The target is a DUF2007 domain-containing protein from Methanomicrobiaceae.

Target sequence: MVIRVHEQKDLIEKVKLVFSNYTDLDIVMGELASLGFLRTGGNPDILALENTELELYIHINIDNNEKILNYEVLTFDDIKKSLE

Starting antibody Fv, numbered sequentially along each chain: VH: QVQLTESGPGLVAPSQSLSITCTVSGFLLMFWDIHWVRQPPGKGLEWLVVIEYDDDEHYNSALKSRLSISKDNSKSQVFLKMNSLQTDDTAMYYCARGKTMLYWGQGTTLTVSS VL: DIELTQSPATLSVTPGDSVSLSCRASQSVGNKLHWYQQKSHESPRLLIKYTSVKLSGIPSRFSGSGSGTDFTLSINSVETEDFGMYFCQQTESNPYTFGGGTKLEIK

The predicted pose of the binder on its target:
């Protein structure tokens, strides 16, 4: 399926707004779920989420008290390019 | 704010079955592991079971034949079921969130007595 | 199952004393050993995770060390609020067993 680049860019901007509007991890996770993200993994310091339909990953780095340190949004294409 | 609250029958007769509910608020169950831990009066902590965010289940091997866990993500509830209760199942029962269990409920007491 | 043995079972001290609590695993747990405090009539409280990582708000007098099968929780200059039960737990493999606990009490 060809990814609709415009819809993907719109979702990236919505994700950025979630992290700019909220600092609480559990509130952020709830907002990301409403945007279609599901948890796919992660280690104790990183939560990994995916929106499979628009081919986006989010990594959330958390501290020892489960507070957000930073985040990264990656496309599936970004990951493919990093492997080349 | 993250909260977990346990509720159960309080008093149950031997050989009966138990169902205890952990109701959570301030977070989505679909993202977090939930553990059950019990503590007999005056004794230590005994880990019972976990249901992971992806619905994998892992059980205390000594109790596996009598325990089951399930959850309803839409109701924010996790359920512990235990069959064939004995008096030594008398304990405080806790639920807790996360692999390292940072957040705990206040616990609910189960007494198994004739 | 991995068995965790805590010693001593009871540790009687005067405030200001420094103490060490031992947790020994029946097989290696790497660094996946965590410490909890439980005061009377309260739920357990996570103090230290992954051997030595203190949670925010845990006093500097608490520290954790060890690796593999031998782990220590140290409390420098015990204060009156530190009395209670201390449990170790491993998360290397299911079931995520707890130790039997050490009671820290006033002498």
């Amino acid at each position: 399926m060809v990814i609709r680049v415009h819809e993907q860019k719109d979702l990236i901007e919505k994700v950025k707004l979630v992290f700019s509007n909220y600092t609480d991890l559990d509130i952020v996770m709830g907002e990301l779920a409403s945007l279609g993200f599901l948890r796919t993994g992660g280690n104790p310091d990183i939560l990994a989420l995916e929106n499979t339909e628009l081919e986006l990953y989010i990594h959330i780095n958390i501290d020892n008290n489960e507070k957000i340190l930073n985040y990264e949004v990656l496309t599936f294409d970004d990951i493919k390019k990093s492997l080349e | 704010q993250v909260q977990l609250t346990e509720s159960g029958p309080g008093l149950v007769a031997p050989s009966q079955s138990l169902s205890i509910t952990c109701t959570v608020s301030g977070f989505l169950l679909m993202f977090w592991d939930i553990h059950w831990v019990r503590q007999p009066p005056g004794k230590g902590l005994e880990w019972l079971v976990v249901i992971e965010y992806d619905d994998d289940e892992h059980y205390n091997s000594a109790l596996k034949s009598r325990l089951s866990i399930s959850k309803d993500n839409s109701k924010s509830q996790v359920f512990l079921k235990m069959n064939s209760l004995q008096t030594d199942d008398t304990a405080m029962y806790y639920c807790a969130r996360g692999k390292t269990m940072l957040y705990w409920g206040q616990g609910t007491t189960l007494t198994v007595s004739s | 199952d991995i068995e965790l043995t805590q010693s001593p079972a009871t540790l009687s001290v005067t405030p200001g004393d420094s103490v060490s609590l031992s947790c020994r695993a029946s097989q290696s747990v790497g660094n996946k050993l965590h410490w909890y405090q439980q005061k009377s009539h309260e739920s357990p409280r996570l103090l230290i995770k992954y051997t030595s990582v203190k949670l925010s708000g845990i006093p500097s007098r608490f520290s954790g060390s060890g690796s593999g099968t031998d782990f220590t929780l140290s409390i420098n200059s015990v204060e009156t609020e530190d009395f209670g039960m201390y449990f170790c737990q491993q998360t290397e493999s299911n079931p995520y067993t707890f130790g039997g606990g050490t009671k820290l009490e006033i002498k």

All structures here are predicted, and the binding verdicts are computed from their interfaces rather than measured.

How does binding look with lysine in place of heavy-chain Phe27 and arginine in place of heavy-chain Leu102?

Prediction: Poor; binding deteriorates sharply. In the starting design, Phe27 rests against target Asp26, and Leu102 against target Asn65 and Glu66. Positive charges might seem suited to these acidic neighbours, but the variant cannot be placed reliably on the target. Lost nonpolar packing may outweigh any attraction. The starting design remains the incumbent.

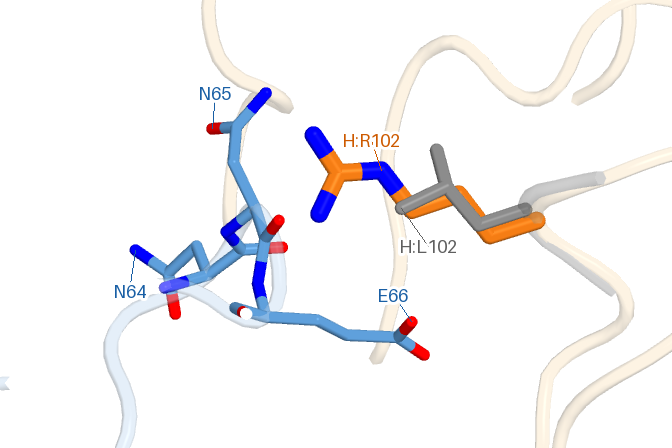
Arginine in place of heavy-chain Leu102, overlaid on the earlier pose near target Asn64, Asn65 and Glu66, with the old side chain gray, the new orange and target residues blue. Here and below, any dashes link polar atoms that lie close in one sampled model; the text follows the consensus of the predictions, so the two can differ.

What does tryptophan in place of heavy-chain Tyr53 do to the strength of the complex?

Prediction: Nothing notable. Tyrosine lies against target Arg39, and the larger indole also reaches target Thr40 and Gly41. The wider contact brings no clear computed gain, so the incumbent stays.

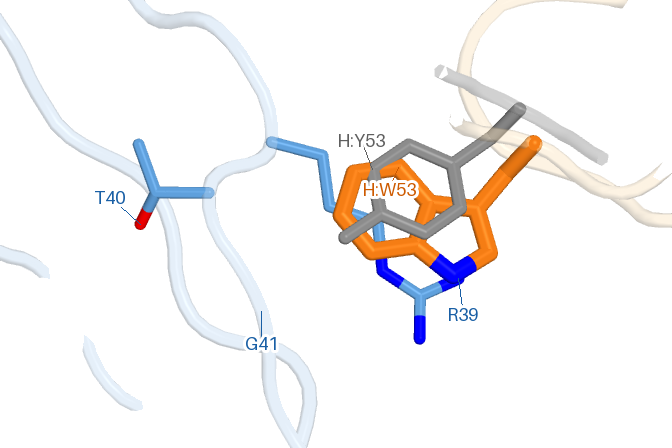
Tryptophan in place of heavy-chain Tyr53, beside target Arg39, Thr40 and Gly41.

What happens to binding with arginine in place of heavy-chain Leu28 and histidine in place of light-chain Tyr50?

Prediction: It gets much weaker. Leu28 only grazes target Gly30 and Ala33, while Tyr50 sits against target Pro44. The variant has no dependable pose. A charge beside the helix or a smaller ring against the proline could be responsible.

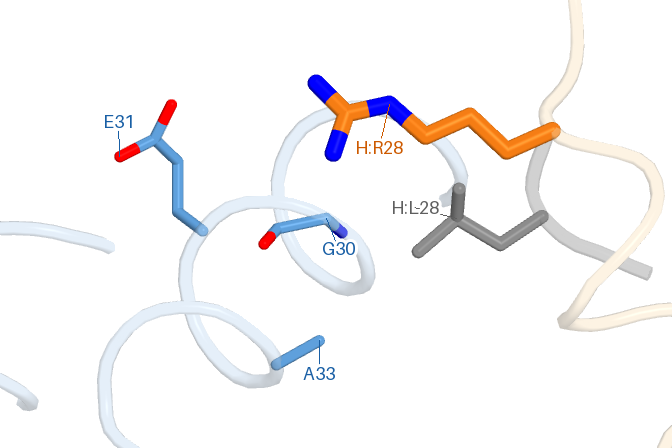
Arginine in place of heavy-chain Leu28, with target Gly30, Glu31 and Ala33.

How does binding look with tryptophan in place of heavy-chain Tyr53, plus arginine, glycine and asparagine in place of light-chain Lys54, Ser56 and Tyr96, respectively?

Prediction: Promising; binding improves, and this variant becomes the incumbent. Trp53 again spans target Arg39 to Gly41. Gly56 keeps the backbone hydrogen bond to target Asn65, Arg54 loses lysine's glancing contact with target Asn64, and position 96 has no persistent contact before or after. Since Trp53 alone is neutral, the light-chain substitutions probably contribute, but the contacts do not show how.

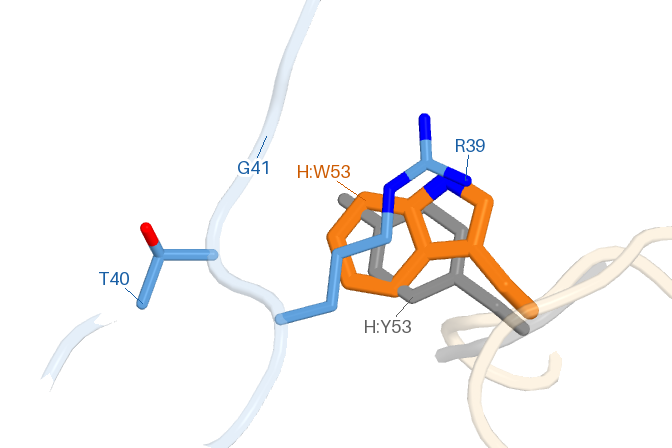
Tryptophan in place of heavy-chain Tyr53, with target Arg39, Thr40 and Gly41.

What do glutamine in place of heavy-chain Gly26 and leucine in place of heavy-chain Arg97 do to the strength of the complex?

Prediction: They weaken it greatly, leaving its geometry uncertain. Gly26 merely brushes target Asp26, but Arg97 forms salt bridges with target Asp26 and Glu66. Leucine cannot pair with carboxylates, which is the likelier cause, although the glutamine may also matter.

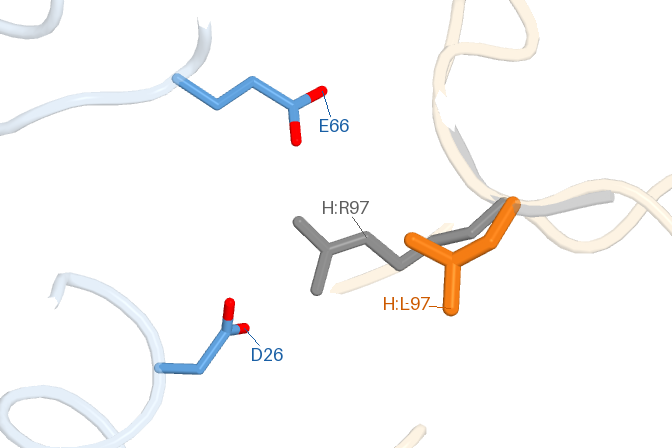
Leucine in place of heavy-chain Arg97, overlaid on the earlier pose near target Asp26 and Glu66.

What happens to binding if we go with lysine in place of heavy-chain Arg97 and threonine in place of light-chain Tyr50?

Prediction: It gets far weaker, and no trustworthy arrangement emerges. Lysine keeps the charge but lacks the broad guanidinium group that may be needed to bridge target Asp26 and Glu66. Threonine meanwhile removes the ring that meets target Pro44, so neither substitution can be singled out.

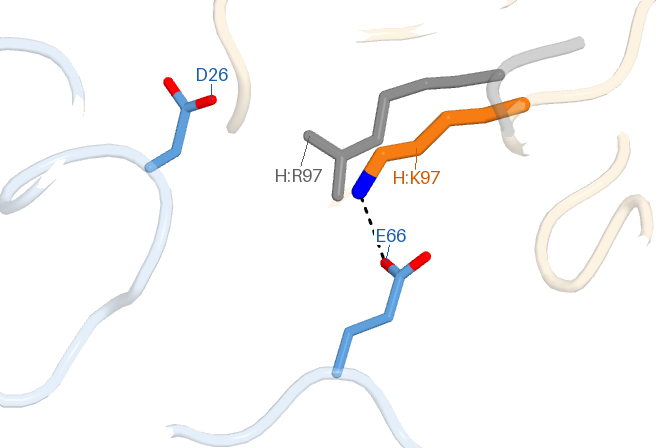
Lysine in place of heavy-chain Arg97, with target Asp26 and Glu66.

How does binding look with glutamate and proline in place of heavy-chain Gly26 and Tyr103, plus isoleucine and serine in place of light-chain Leu55 and Gly56?

Prediction: Poor; binding deteriorates severely, with no reliable pose. Gly26 and Tyr103 skim target Asp26 and Glu66, respectively, while Leu55 and the Gly56 backbone engage target Asn65. Glutamate could repel the aspartate, proline could distort the loop, and isoleucine's branching could spoil packing. Serine, which makes the same backbone bond in the starting design, is less suspect.

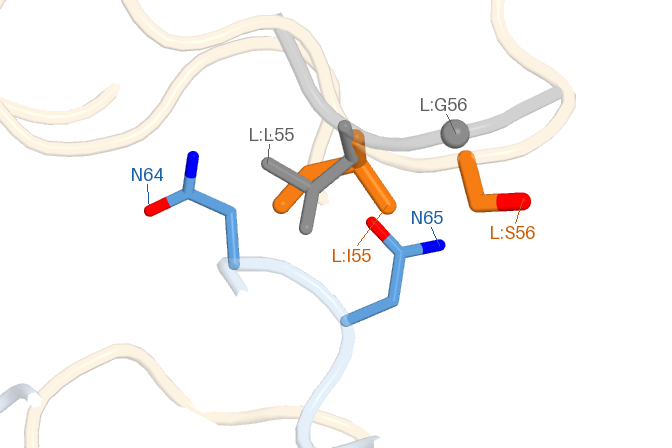
Isoleucine and serine in place of light-chain Leu55 and Gly56, overlaid on the earlier pose near target Asn64 and Asn65.

What does tyrosine in place of heavy-chain Phe31 do to the strength of the complex?

Prediction: Weakens it drastically. Phe31 nestles among target Met29, Ala33, Leu38, Arg39 and Leu49, and its backbone hydrogen-bonds to that arginine. With just a hydroxyl added, the binder no longer docks convincingly. This largely hydrophobic pocket seems ill suited to a longer side chain with a polar tip.

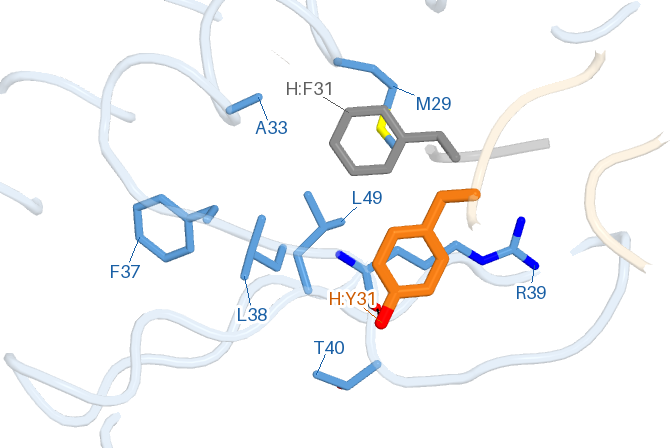
Tyrosine in place of heavy-chain Phe31, with target residues including Met29, Ala33, Leu38, Arg39 and Leu49.

What happens to binding with tyrosine in place of light-chain Leu55?

Prediction: It gets much weaker. Leucine fits against target Asn65, whereas the variant's placement is uncertain. The bulky, rigid ring is probably hard to accommodate against this target loop.

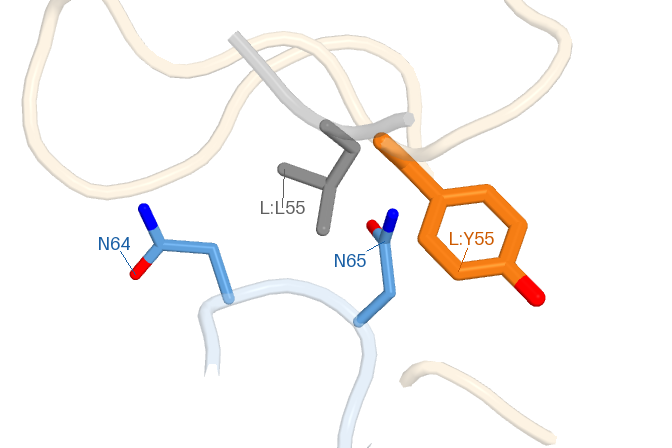
Tyrosine in place of light-chain Leu55, with target Asn64 and Asn65.

How do aspartate in place of light-chain Thr91 and valine in place of light-chain Pro95 look for binding?

Prediction: Promising; binding improves, and both join the incumbent. Neither CDR-L3 position touches the target consistently, before or after, so contacts do not explain the gain. An indirect effect on loop shape or chain pairing is possible.

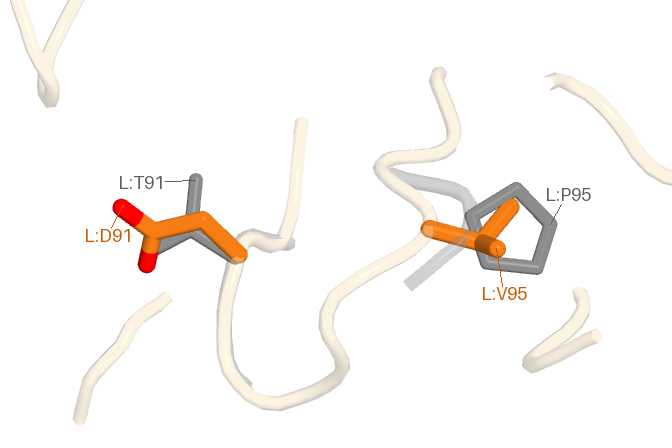
Aspartate and valine in place of light-chain Thr91 and Pro95, with no target residue near enough to draw.

What does asparagine in place of light-chain Val53 do to the strength of the complex?

Prediction: Strengthens it, giving a new incumbent. Valine presses against target Asn64, which the new asparagine only brushes. A polar amide may suit this polar loop better than a hydrophobic group does, though no new hydrogen bond appears to account for the gain.

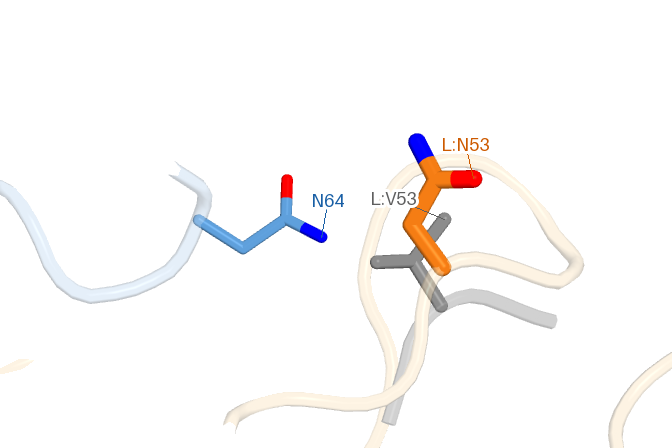
Asparagine in place of light-chain Val53, beside target Asn64.

What happens to binding if we go with histidine in place of heavy-chain Thr100 and glutamine in place of light-chain Gly56?

Prediction: It gets far weaker. Thr100 has no lasting contact, and histidine gains only a faint one with target Pro44. Gln56 preserves the backbone hydrogen bond to target Asn65, but light-chain Leu55 loses its packing against that residue. This knock-on loss may contribute, and either substitution could cause it.

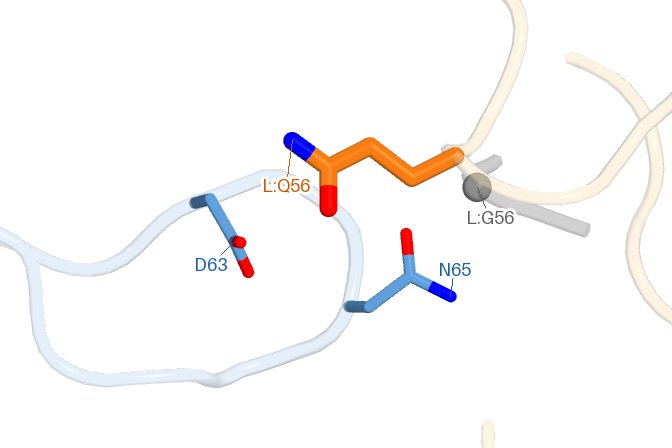
Glutamine in place of light-chain Gly56, with target Asp63 and Asn65.

How does binding look with tyrosines in place of heavy-chain Gly26 and Leu102, plus glutamate and leucine in place of light-chain Leu55 and Gly56?

Prediction: Poor; binding deteriorates steeply, and the new contacts cannot be established. In the incumbent, Gly26 grazes target Asp26, the other three residues meet target Asn65, and Leu102 also reaches target Glu66. Added bulk may crowd this loop, and glutamate may be repelled by its acidic residues.

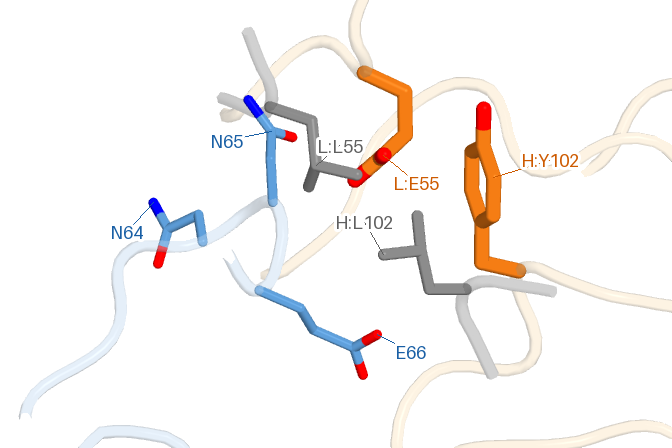
Tyrosine in place of heavy-chain Leu102 and glutamate in place of light-chain Leu55, with target Asn64, Asn65 and Glu66.

What do leucine in place of heavy-chain Phe27 and tyrosine in place of heavy-chain Phe31 do to the strength of the complex?

Prediction: They weaken it greatly. Leu27 maintains the contact with target Asp26. Tyr31 keeps most pocket contacts and gains a hydrogen bond to the backbone of target Phe37, but loses target Leu49. Light-chain Leu55 also stops packing against target Asn65. Given its effect alone, Tyr31 is the likely cause, and its new bond apparently does not repay the altered fit.

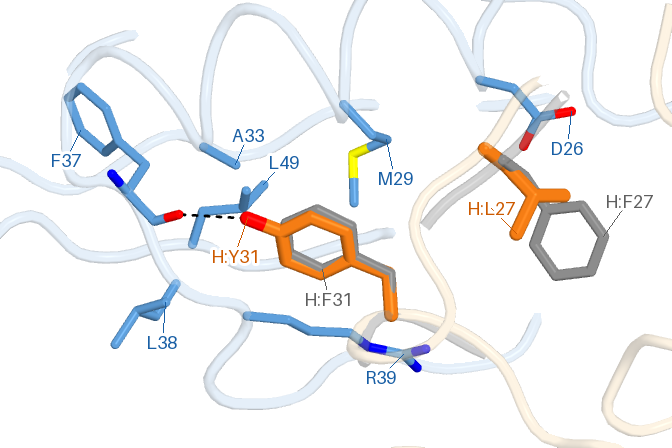
Leucine and tyrosine in place of heavy-chain Phe27 and Phe31, with target residues including Asp26, Phe37 and Leu49.

What happens to binding with tryptophan, phenylalanine, tryptophan and glutamate in place of heavy-chain Phe27, Leu28, Phe31 and Arg97, respectively?

Prediction: It gets much weaker, with no credible docking. The first three substitutions enlarge residues that lean on target Asp26, skim target Met29, Gly30 and Ala33, and fill the hydrophobic pocket. Glu97 puts a negative charge where arginine bridges target Asp26 and Glu66. Crowding and repulsion are both plausible.

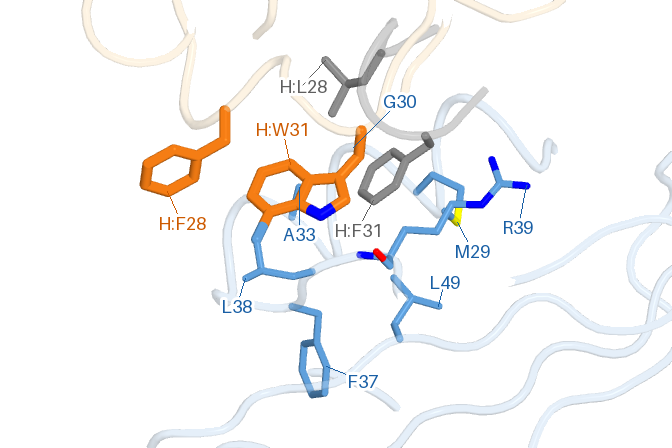
Phenylalanine and tryptophan in place of heavy-chain Leu28 and Phe31, with target residues including Met29, Gly30, Ala33 and Leu49.

The best design overall carries heavy-chain Trp53 and light-chain Asn53, Arg54, Gly56, Asp91, Val95 and Asn96. Its interface is modelled with confidence, and its predicted binding is far better than the starting design's.

Final sequence: VH: QVQLTESGPGLVAPSQSLSITCTVSGFLLMFWDIHWVRQPPGKGLEWLVVIEWDDDEHYNSALKSRLSISKDNSKSQVFLKMNSLQTDDTAMYYCARGKTMLYWGQGTTLTVSS VL: DIELTQSPATLSVTPGDSVSLSCRASQSVGNKLHWYQQKSHESPRLLIKYTSNRLGGIPSRFSGSGSGTDFTLSINSVETEDFGMYFCQQDESNVNTFGGGTKLEIK

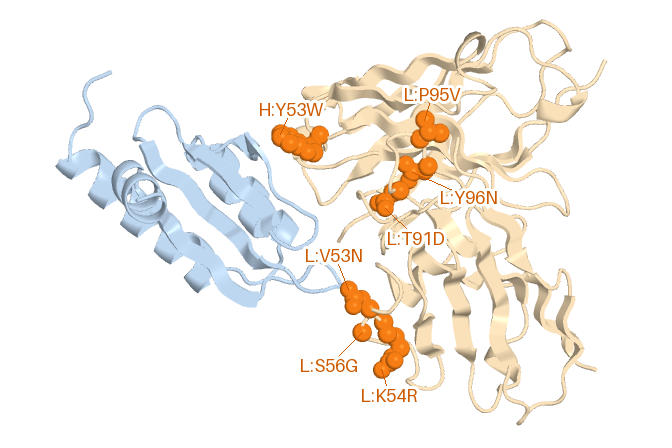
The whole final complex, with the target pale blue, the binder pale orange and side chains that differ from the start as orange spheres.

The predictions favor phenylalanine at heavy-chain 31, filling the target's hydrophobic pocket, and arginine at heavy-chain 97, bridging target Asp26 and Glu66, although the arginine is never changed alone. Around them, heavy-chain Phe27 covers target Asp26, while the unvaried heavy-chain Trp32 hydrogen-bonds to it and contacts target Leu25 and Glu66. Aromatic rings at heavy-chain 53 and light-chain 50 meet target Arg39 and Pro44, respectively.

Along the target loop from Asn64 to Glu66, the favored design keeps leucines at heavy-chain 102 and light-chain 55, a small residue bonding through its backbone at light-chain 56, and a polar asparagine at light-chain 53. Light-chain Lys49 holds the backbone of target Asn64.

The predictions disfavor tyrosine at heavy-chain 31 or light-chain 55 and, less conclusively, new bulk or charge at the central packing positions. The computed gains come with substitutions at the rim or away from the target, with the central contacts left intact.